Designing an antibody against riboflavin kinase

Our target is riboflavin kinase from the Parcubacteria group, possibly just one domain of it: MSAPLYSIEGTVIRGAHYGTVLGFPTANLDRNACAKAKGIPLGVYAGIATTHDEKRYRAGIVIGPLEKDVVPKIEAHLLDFSGDLYGRAMLLSLVSFLRPFEDFIDDADLKKQIASDIENIRKIISL

We start from this antibody Fv, numbered sequentially along each chain: VH: QVQLQESGPGLVKPSQTLSLTCSFSGFSLSKSGIYVGWIRQPSGKGLEWLAYIDYADTKFYNPSLKSRLTISKDTSKNQVSLKITSVTAADTAVYFCAREYDQKIDYWGQGTLVTVSS VL: DIQMTQSTSSLSASVGDRVTITCRASQRVGKELAWYQQKPGKAVKLLIYYVDELESGVPSRFSGSGSGTDYTLTISSLQQEDFATYFCQQSLSEYPTFGQGTKLEIK

This is the structural model for those sequences.
Amino acid sequence: MSAPLYSIEGTVIRGAHYGTVLGFPTANLDRNACAKAKGIPLGVYAGIATTHDEKRYRAGIVIGPLEKDVVPKIEAHLLDFSGDLYGRAMLLSLVSFLRPFEDFIDDADLKKQIASDIENIRKIISL
Amino acid sequence: QVQLQESGPGLVKPSQTLSLTCSFSGFSLSKSGIYVGWIRQPSGKGLEWLAYIDYADTKFYNPSLKSRLTISKDTSKNQVSLKITSVTAADTAVYFCAREYDQKIDYWGQGTLVTVSS
Amino acid sequence: DIQMTQSTSSLSASVGDRVTITCRASQRVGKELAWYQQKPGKAVKLLIYYVDELESGVPSRFSGSGSGTDYTLTISSLQQEDFATYFCQQSLSEYPTFGQGTKLEIK
């Protein structure tokens, strides 16, 4: 497997969980993990999420947007995952940059883009 | 200006269902990251979180009380409601409605006292 | 479940005093910690979030610090309006939990 571009470890918090509301369950990372992501280019990555029980899942990983303190939010969608991650450790391995943010789409367009991202992640990431 | 106001029965008999309503203004439950819910405080004691709900009807409950709690919302009225079944004297408390945004409980109601007594 | 402990239930202090209120978490909560002020008959007020960030409108005499499992709220020069009960709260787990509260009383 390829070495990741970036690795981020943190604890899953409840956060905004915006992808979950759109039907793509997501996990937000705690503020210390977000601080470690300073300098990582903002956008969507294909990667691997390693959960607290050491299982590995393909993941779409979003770095950003920046908060008022210039620290990005970190949000991950784990493919083929079900269960409860809140309060538990997670390692995110960012393998490939997929795209920058798309700020000007409605929910239907965002759902379509997320579905396309998921197809690309399945093609790119080997577990 | 954000405001939350609790409405409740004041007195409830043991074994009955306690029903609470929170009416809020100055924001709507319309986007991700905003939660409205309930926190209680028995007399002279600490705060106990009960439940949250968001605009998409995602619900979170205190695990120790989950079997007795139901949270719901009426988006058109800017209201969030809580039911607690099978109440006992241990449910006597001041009940607060509160808003959480971005991991911060930034607005609270003034609270409403509910007493469980025969 | 993350338990928050405020070992001191009440403190007596005078106007002008420097006051420190402590809070201990049963496990690391990182930056996911807030402080609240409660006065009788009033809505609870958020003071500090993310350990050390002041909420808008909160006087600069309030400050927070801590790391790991040990956190503090400091009032650098106590004012008459600061006599209240103070709670810490963690937001790392799925649902918030609170300390038992520390009541700050006039000496």

All the structures and binding effects here are model predictions, so please don't take them as experimental findings.

The first design, light-chain K31R, shows essentially no change in predicted affinity. Lysine and arginine both lie against target R31 from this spot in CDR-L1, which suggests that either long side chain will do. The starting antibody remains the current lead.

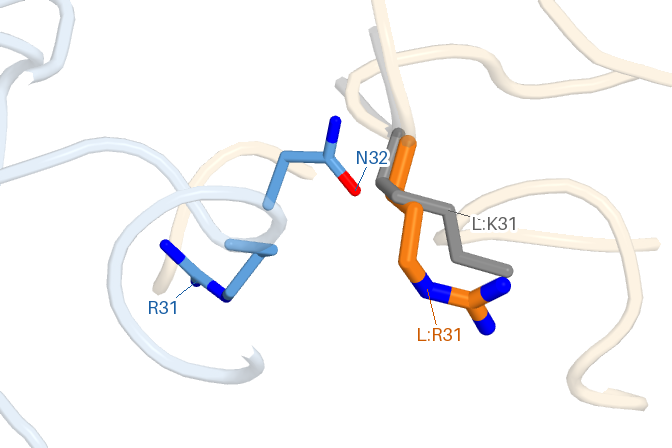
Light-chain K31R near target R31 and N32, with the old side chain gray, the new one orange and the target's residues blue. Throughout, dashed lines are the polar contacts of just the one model drawn; the description keeps to bonds found in a majority of the models.

Swap in heavy-chain Y35I and we end up with a far weaker predicted binder. This CDR-H1 tyrosine rests against target R14 and H17, and hydrogen-bonds to H17 and the G15 backbone. With isoleucine, no reliable bound structure emerges. A short, branched side chain probably cannot cover what the ring does.

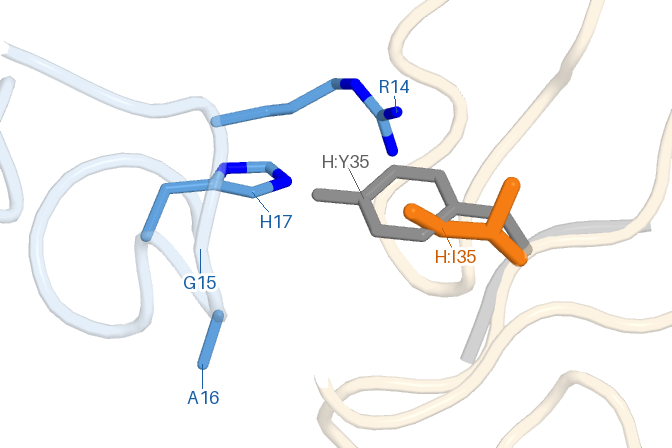
Heavy-chain Y35I, laid onto the earlier pose beside target R14, G15 and H17.

With light-chain S93R, the binder is expected to rank far below the current lead. The CDR-L3 serine only grazes target G87, yet arginine leaves the binding position uncertain. There may be no room for something so large.

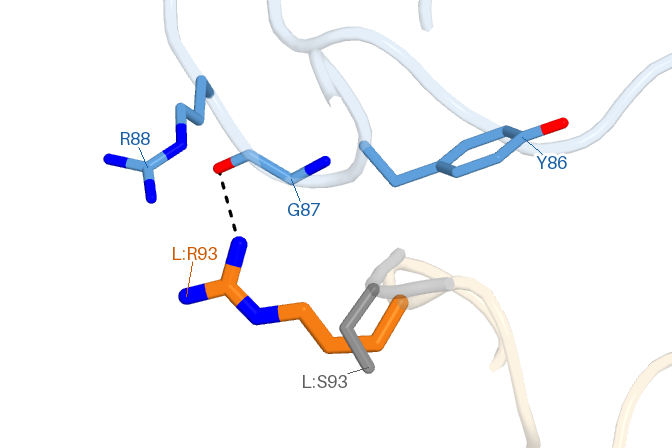
Light-chain S93R near target Y86, G87 and R88.

With heavy-chain Y35F+Y55K, predicted engagement of the target strengthens. Phenylalanine keeps a ring against target R14 but gives up the H17 contact and both hydrogen bonds. In CDR-H2, lysine only brushes target V21, where tyrosine made real contact, and heavy-chain S32 now meets that valine. We cannot credit either replacement alone, but set beside isoleucine, this suggests that the ring at position 35 matters more than its hydroxyl. We carry both forward.

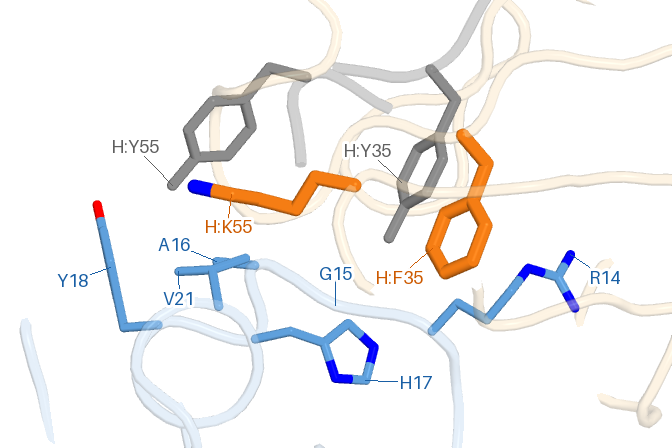
Heavy-chain Y35F+Y55K near target R14, H17 and V21.

Light-chain Y49W+S91N greatly weakens predicted binding. In the current lead, framework Y49 just reaches target K68, and S91 in CDR-L3 just reaches target I13. Both replacements add bulk, and the antibody can no longer be placed with confidence. Crowding is plausible, though we cannot say at which site.

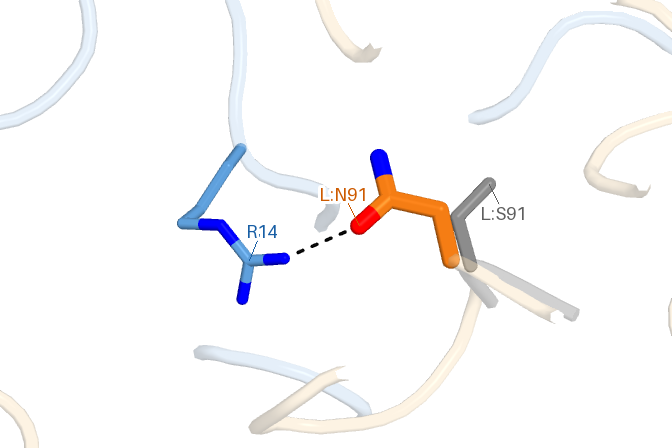
Light-chain S91N near target R14.

Next, light-chain K31N+L92T is modelled to bind far less tightly than the current lead. The lysine lies along target R31, and the CDR-L3 leucine sits against target T11 and D30. Shorter polar side chains may fail to reach those surfaces, but we have no dependable structure to check.

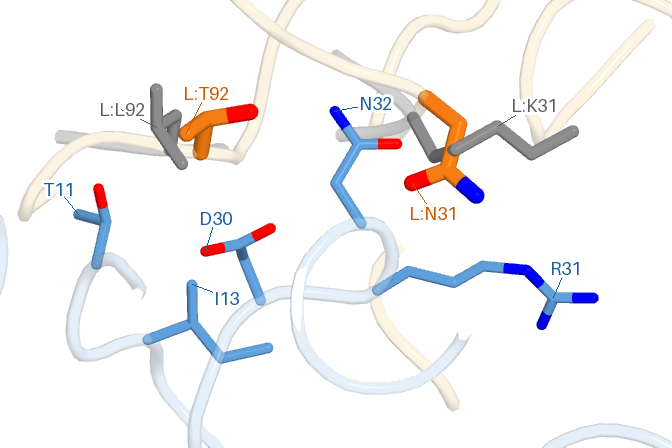
Light-chain K31N+L92T near target T11, D30 and R31.

Heavy-chain F60V, modelled against the target, shows a loss in affinity. This CDR-H2 phenylalanine spans target R14 and Y86, whereas the smaller valine reaches only Y86. Heavy-chain S32 also loses its contact with target V21 and its hydrogen bonds to the A16 and H17 backbone, so the cost may extend beyond the replaced residue.

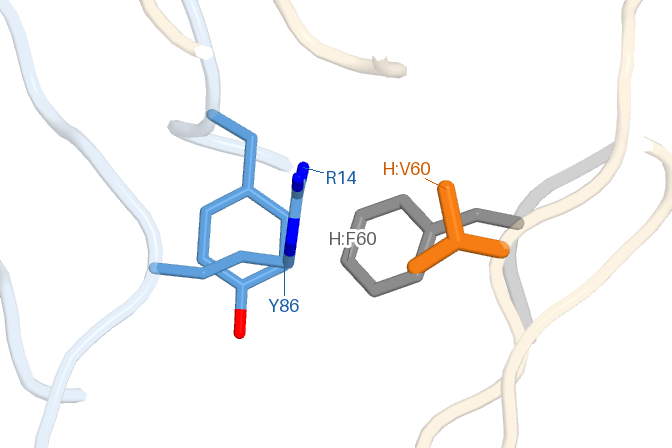
Heavy-chain F60V near target R14 and Y86.

Swap in heavy-chain F60I + light-chain E94K and we get a stronger predicted binder. In CDR-L3, glutamate sits close to another negative charge, target D84. Lysine turns that into a salt bridge and lies against D84, while keeping the contact with target Y86 and the hydrogen bond from its own backbone to target R14.

Isoleucine, like valine, holds Y86 and lets go of R14. Among other shifts, heavy-chain F35 now touches target Y86 too. The charge reversal is the tempting explanation, but this design does not separate the two replacements. Both go into the current lead.

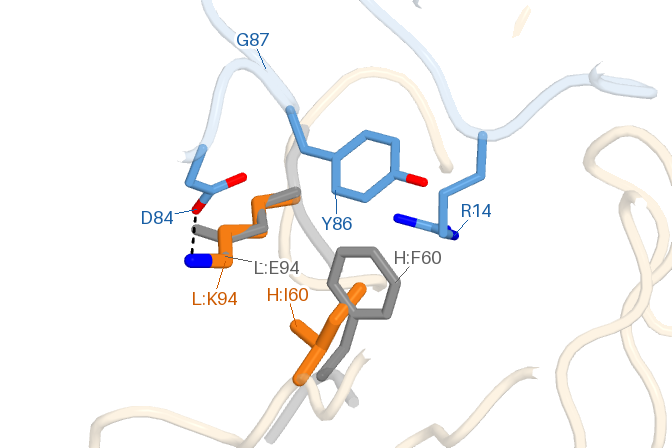
Heavy-chain F60I + light-chain E94K near target R14, D84 and Y86.

With light-chain E55D, the binder is expected to rank alongside the current lead. Neither acid makes a lasting target contact from this CDR-L2 position. Target R31 loses a salt bridge to heavy-chain D102 and a hydrogen bond to light-chain Y50, apparently at little cost. We keep the glutamate.

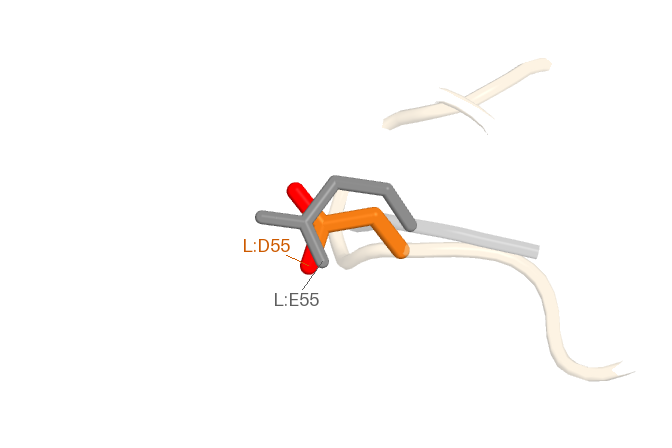
Light-chain E55D, with no target residue close enough to draw.

Predicted engagement wanes with light-chain K94Q. Glutamine preserves the contacts with target R14 and Y86, but offers target D84 only a hydrogen bond in place of lysine's salt bridge and packing. Here the position changes alone, so we have better grounds to infer that lysine's charge and reach are useful.

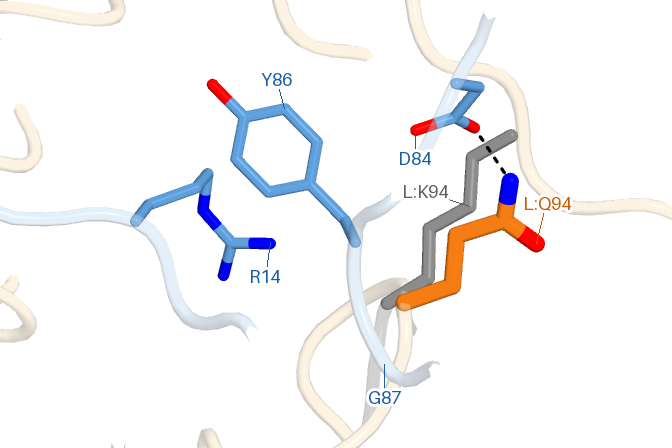
Light-chain K94Q near target R14, D84 and Y86.

Light-chain Y50Q+K94N sharply weakens computed binding. In CDR-L2, glutamine still leans on target R31 but lacks tyrosine's hydrogen bond to it. Asparagine, neutral and short, keeps the contacts with target R14 and Y86 and loses D84 altogether. That fits a preference for lysine, although both replacements may contribute.

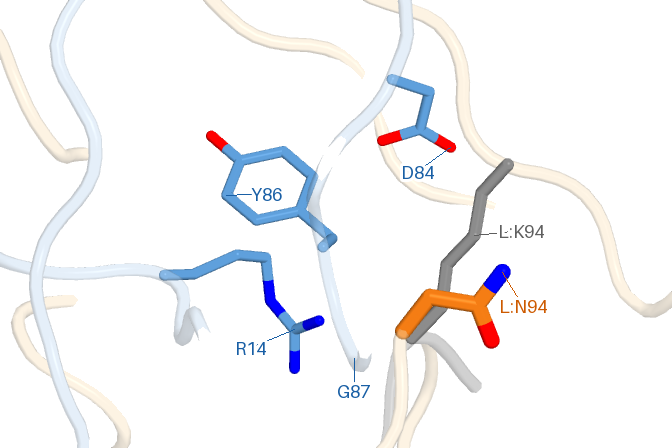
Light-chain K94N near target R14, D84 and Y86.

The light-chain L92K design is predicted to bind far less tightly than the current lead. Leucine fits against target T11 and D30, and you might expect lysine to pair with that aspartate. Instead, no convincing complex forms. The site seems to favor nonpolar packing, even with an acid nearby.

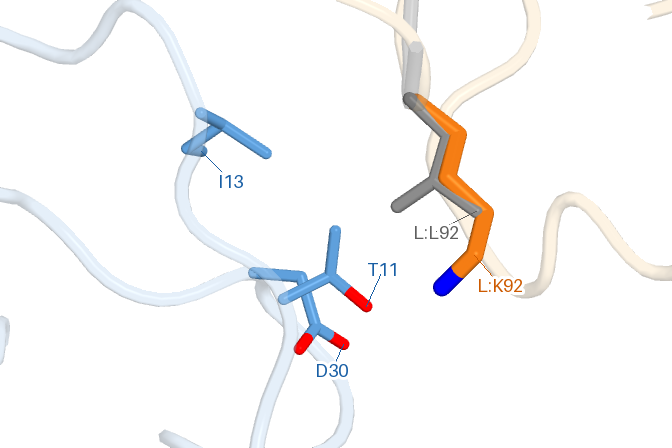
Light-chain L92K, laid onto the earlier pose beside target T11, I13 and D30.

Heavy-chain T58I+E100A shows a large loss in predicted affinity. T58 in CDR-H2 only skims target Y86, while E100 in CDR-H3 forms a salt bridge with target R14, which alanine cannot do. That bridge is the natural suspect, but the new binding position is unresolved and the isoleucine could also be responsible.

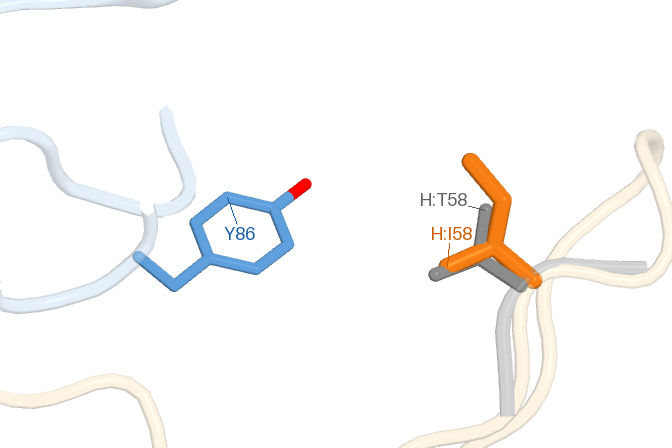
Heavy-chain T58I, laid onto the earlier pose beside target Y86.

Put in heavy-chain Y52Q+Q103W and the modelled binder ends up far weaker. Y52 in CDR-H2 presses on target R14. Q103 in CDR-H3 touches target I13 and R14 and hydrogen-bonds to the R14 backbone. We get no trustworthy structure, but removing one ring and adding a larger one elsewhere plausibly disrupts the fit around that arginine.

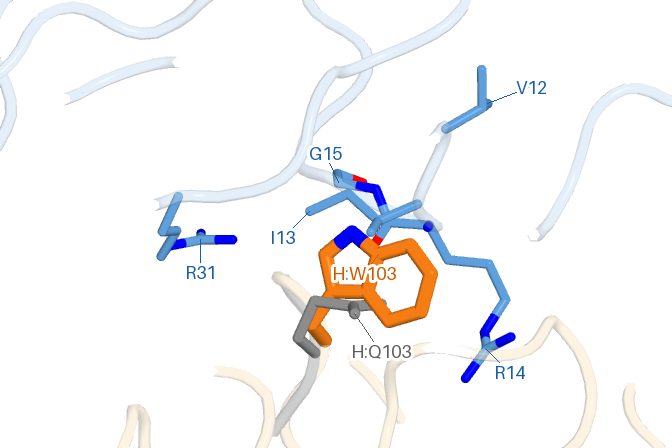
Heavy-chain Q103W, laid onto the earlier pose beside target I13, R14 and G15.

With heavy-chain Y52F, the binder is predicted to rank below the current lead. Only the hydroxyl goes, yet the ring no longer keeps contact with target R14. Heavy-chain I60 picks up that arginine, but heavy-chain F35 loses target Y86, and heavy-chain S32 loses target T20 and V21. Perhaps the hydroxyl helps position the ring.

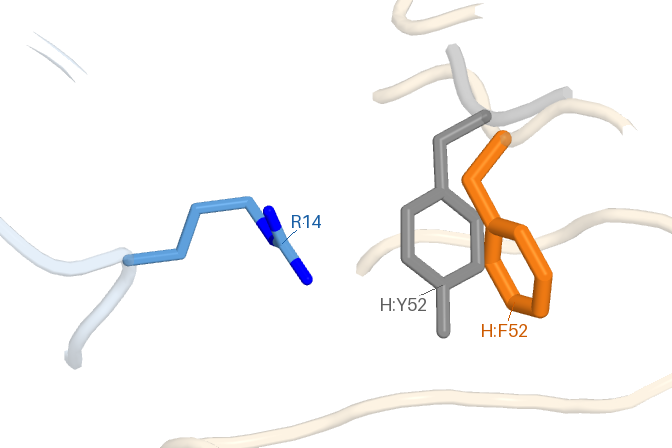
Heavy-chain Y52F near target R14.

Predicted engagement strengthens with heavy-chain K104R. Neither side chain makes a consistent target contact from this CDR-H3 position. Elsewhere, heavy-chain E100 adds packing against target R14, but light-chain E53 comes near the like charge of target D69. Heavy-chain D102 also loses its salt bridge to target R31 and its hydrogen bond to the A16 backbone. These mixed changes do not explain the gain, which may be indirect. We keep the arginine.

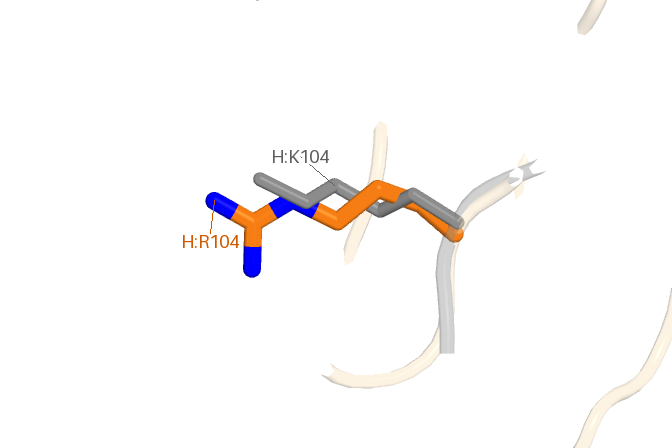
Heavy-chain K104R, with no target residue close enough to draw.

That gives us the best design overall, heavy-chain Y35F+Y55K+F60I+K104R with light-chain E94K. It has a confidently modelled interface and is predicted to bind far better than the starting antibody.

Here is its sequence: VH: QVQLQESGPGLVKPSQTLSLTCSFSGFSLSKSGIFVGWIRQPSGKGLEWLAYIDKADTKIYNPSLKSRLTISKDTSKNQVSLKITSVTAADTAVYFCAREYDQRIDYWGQGTLVTVSS VL: DIQMTQSTSSLSASVGDRVTITCRASQRVGKELAWYQQKPGKAVKLLIYYVDELESGVPSRFSGSGSGTDYTLTISSLQQEDFATYFCQQSLSKYPTFGQGTKLEIK

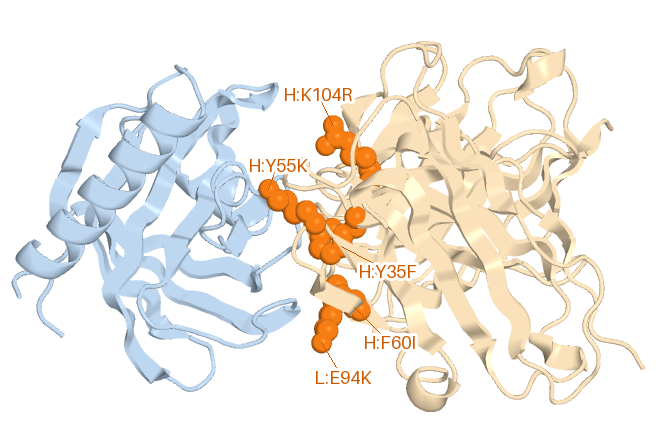
The final complex, with the target pale blue, the binder pale orange and the side chains that differ from the start as orange spheres.

So what does this target want? The predictions favor surrounding target R14 with an aromatic ring at heavy-chain 35, a tyrosine at heavy-chain 52 and, probably, an acid at heavy-chain 100 and a glutamine at heavy-chain 103 to hydrogen-bond with the target backbone. Those last two rest on contacts and paired replacements only. They also favor lysine at light-chain 94 opposite target D84, leucine at light-chain 92 against target T11 and D30, and a sizeable hydrophobic side chain at heavy-chain 60 against target Y86. Arginine is preferred at heavy-chain 104, without direct contact.

They discourage stripping the rings around target R14, dropping the hydroxyl at heavy-chain 52, neutralizing the lysine facing target D84, and putting long, charged side chains at light-chain 92 or 93. Even a residue that hardly meets the target may have little room to grow.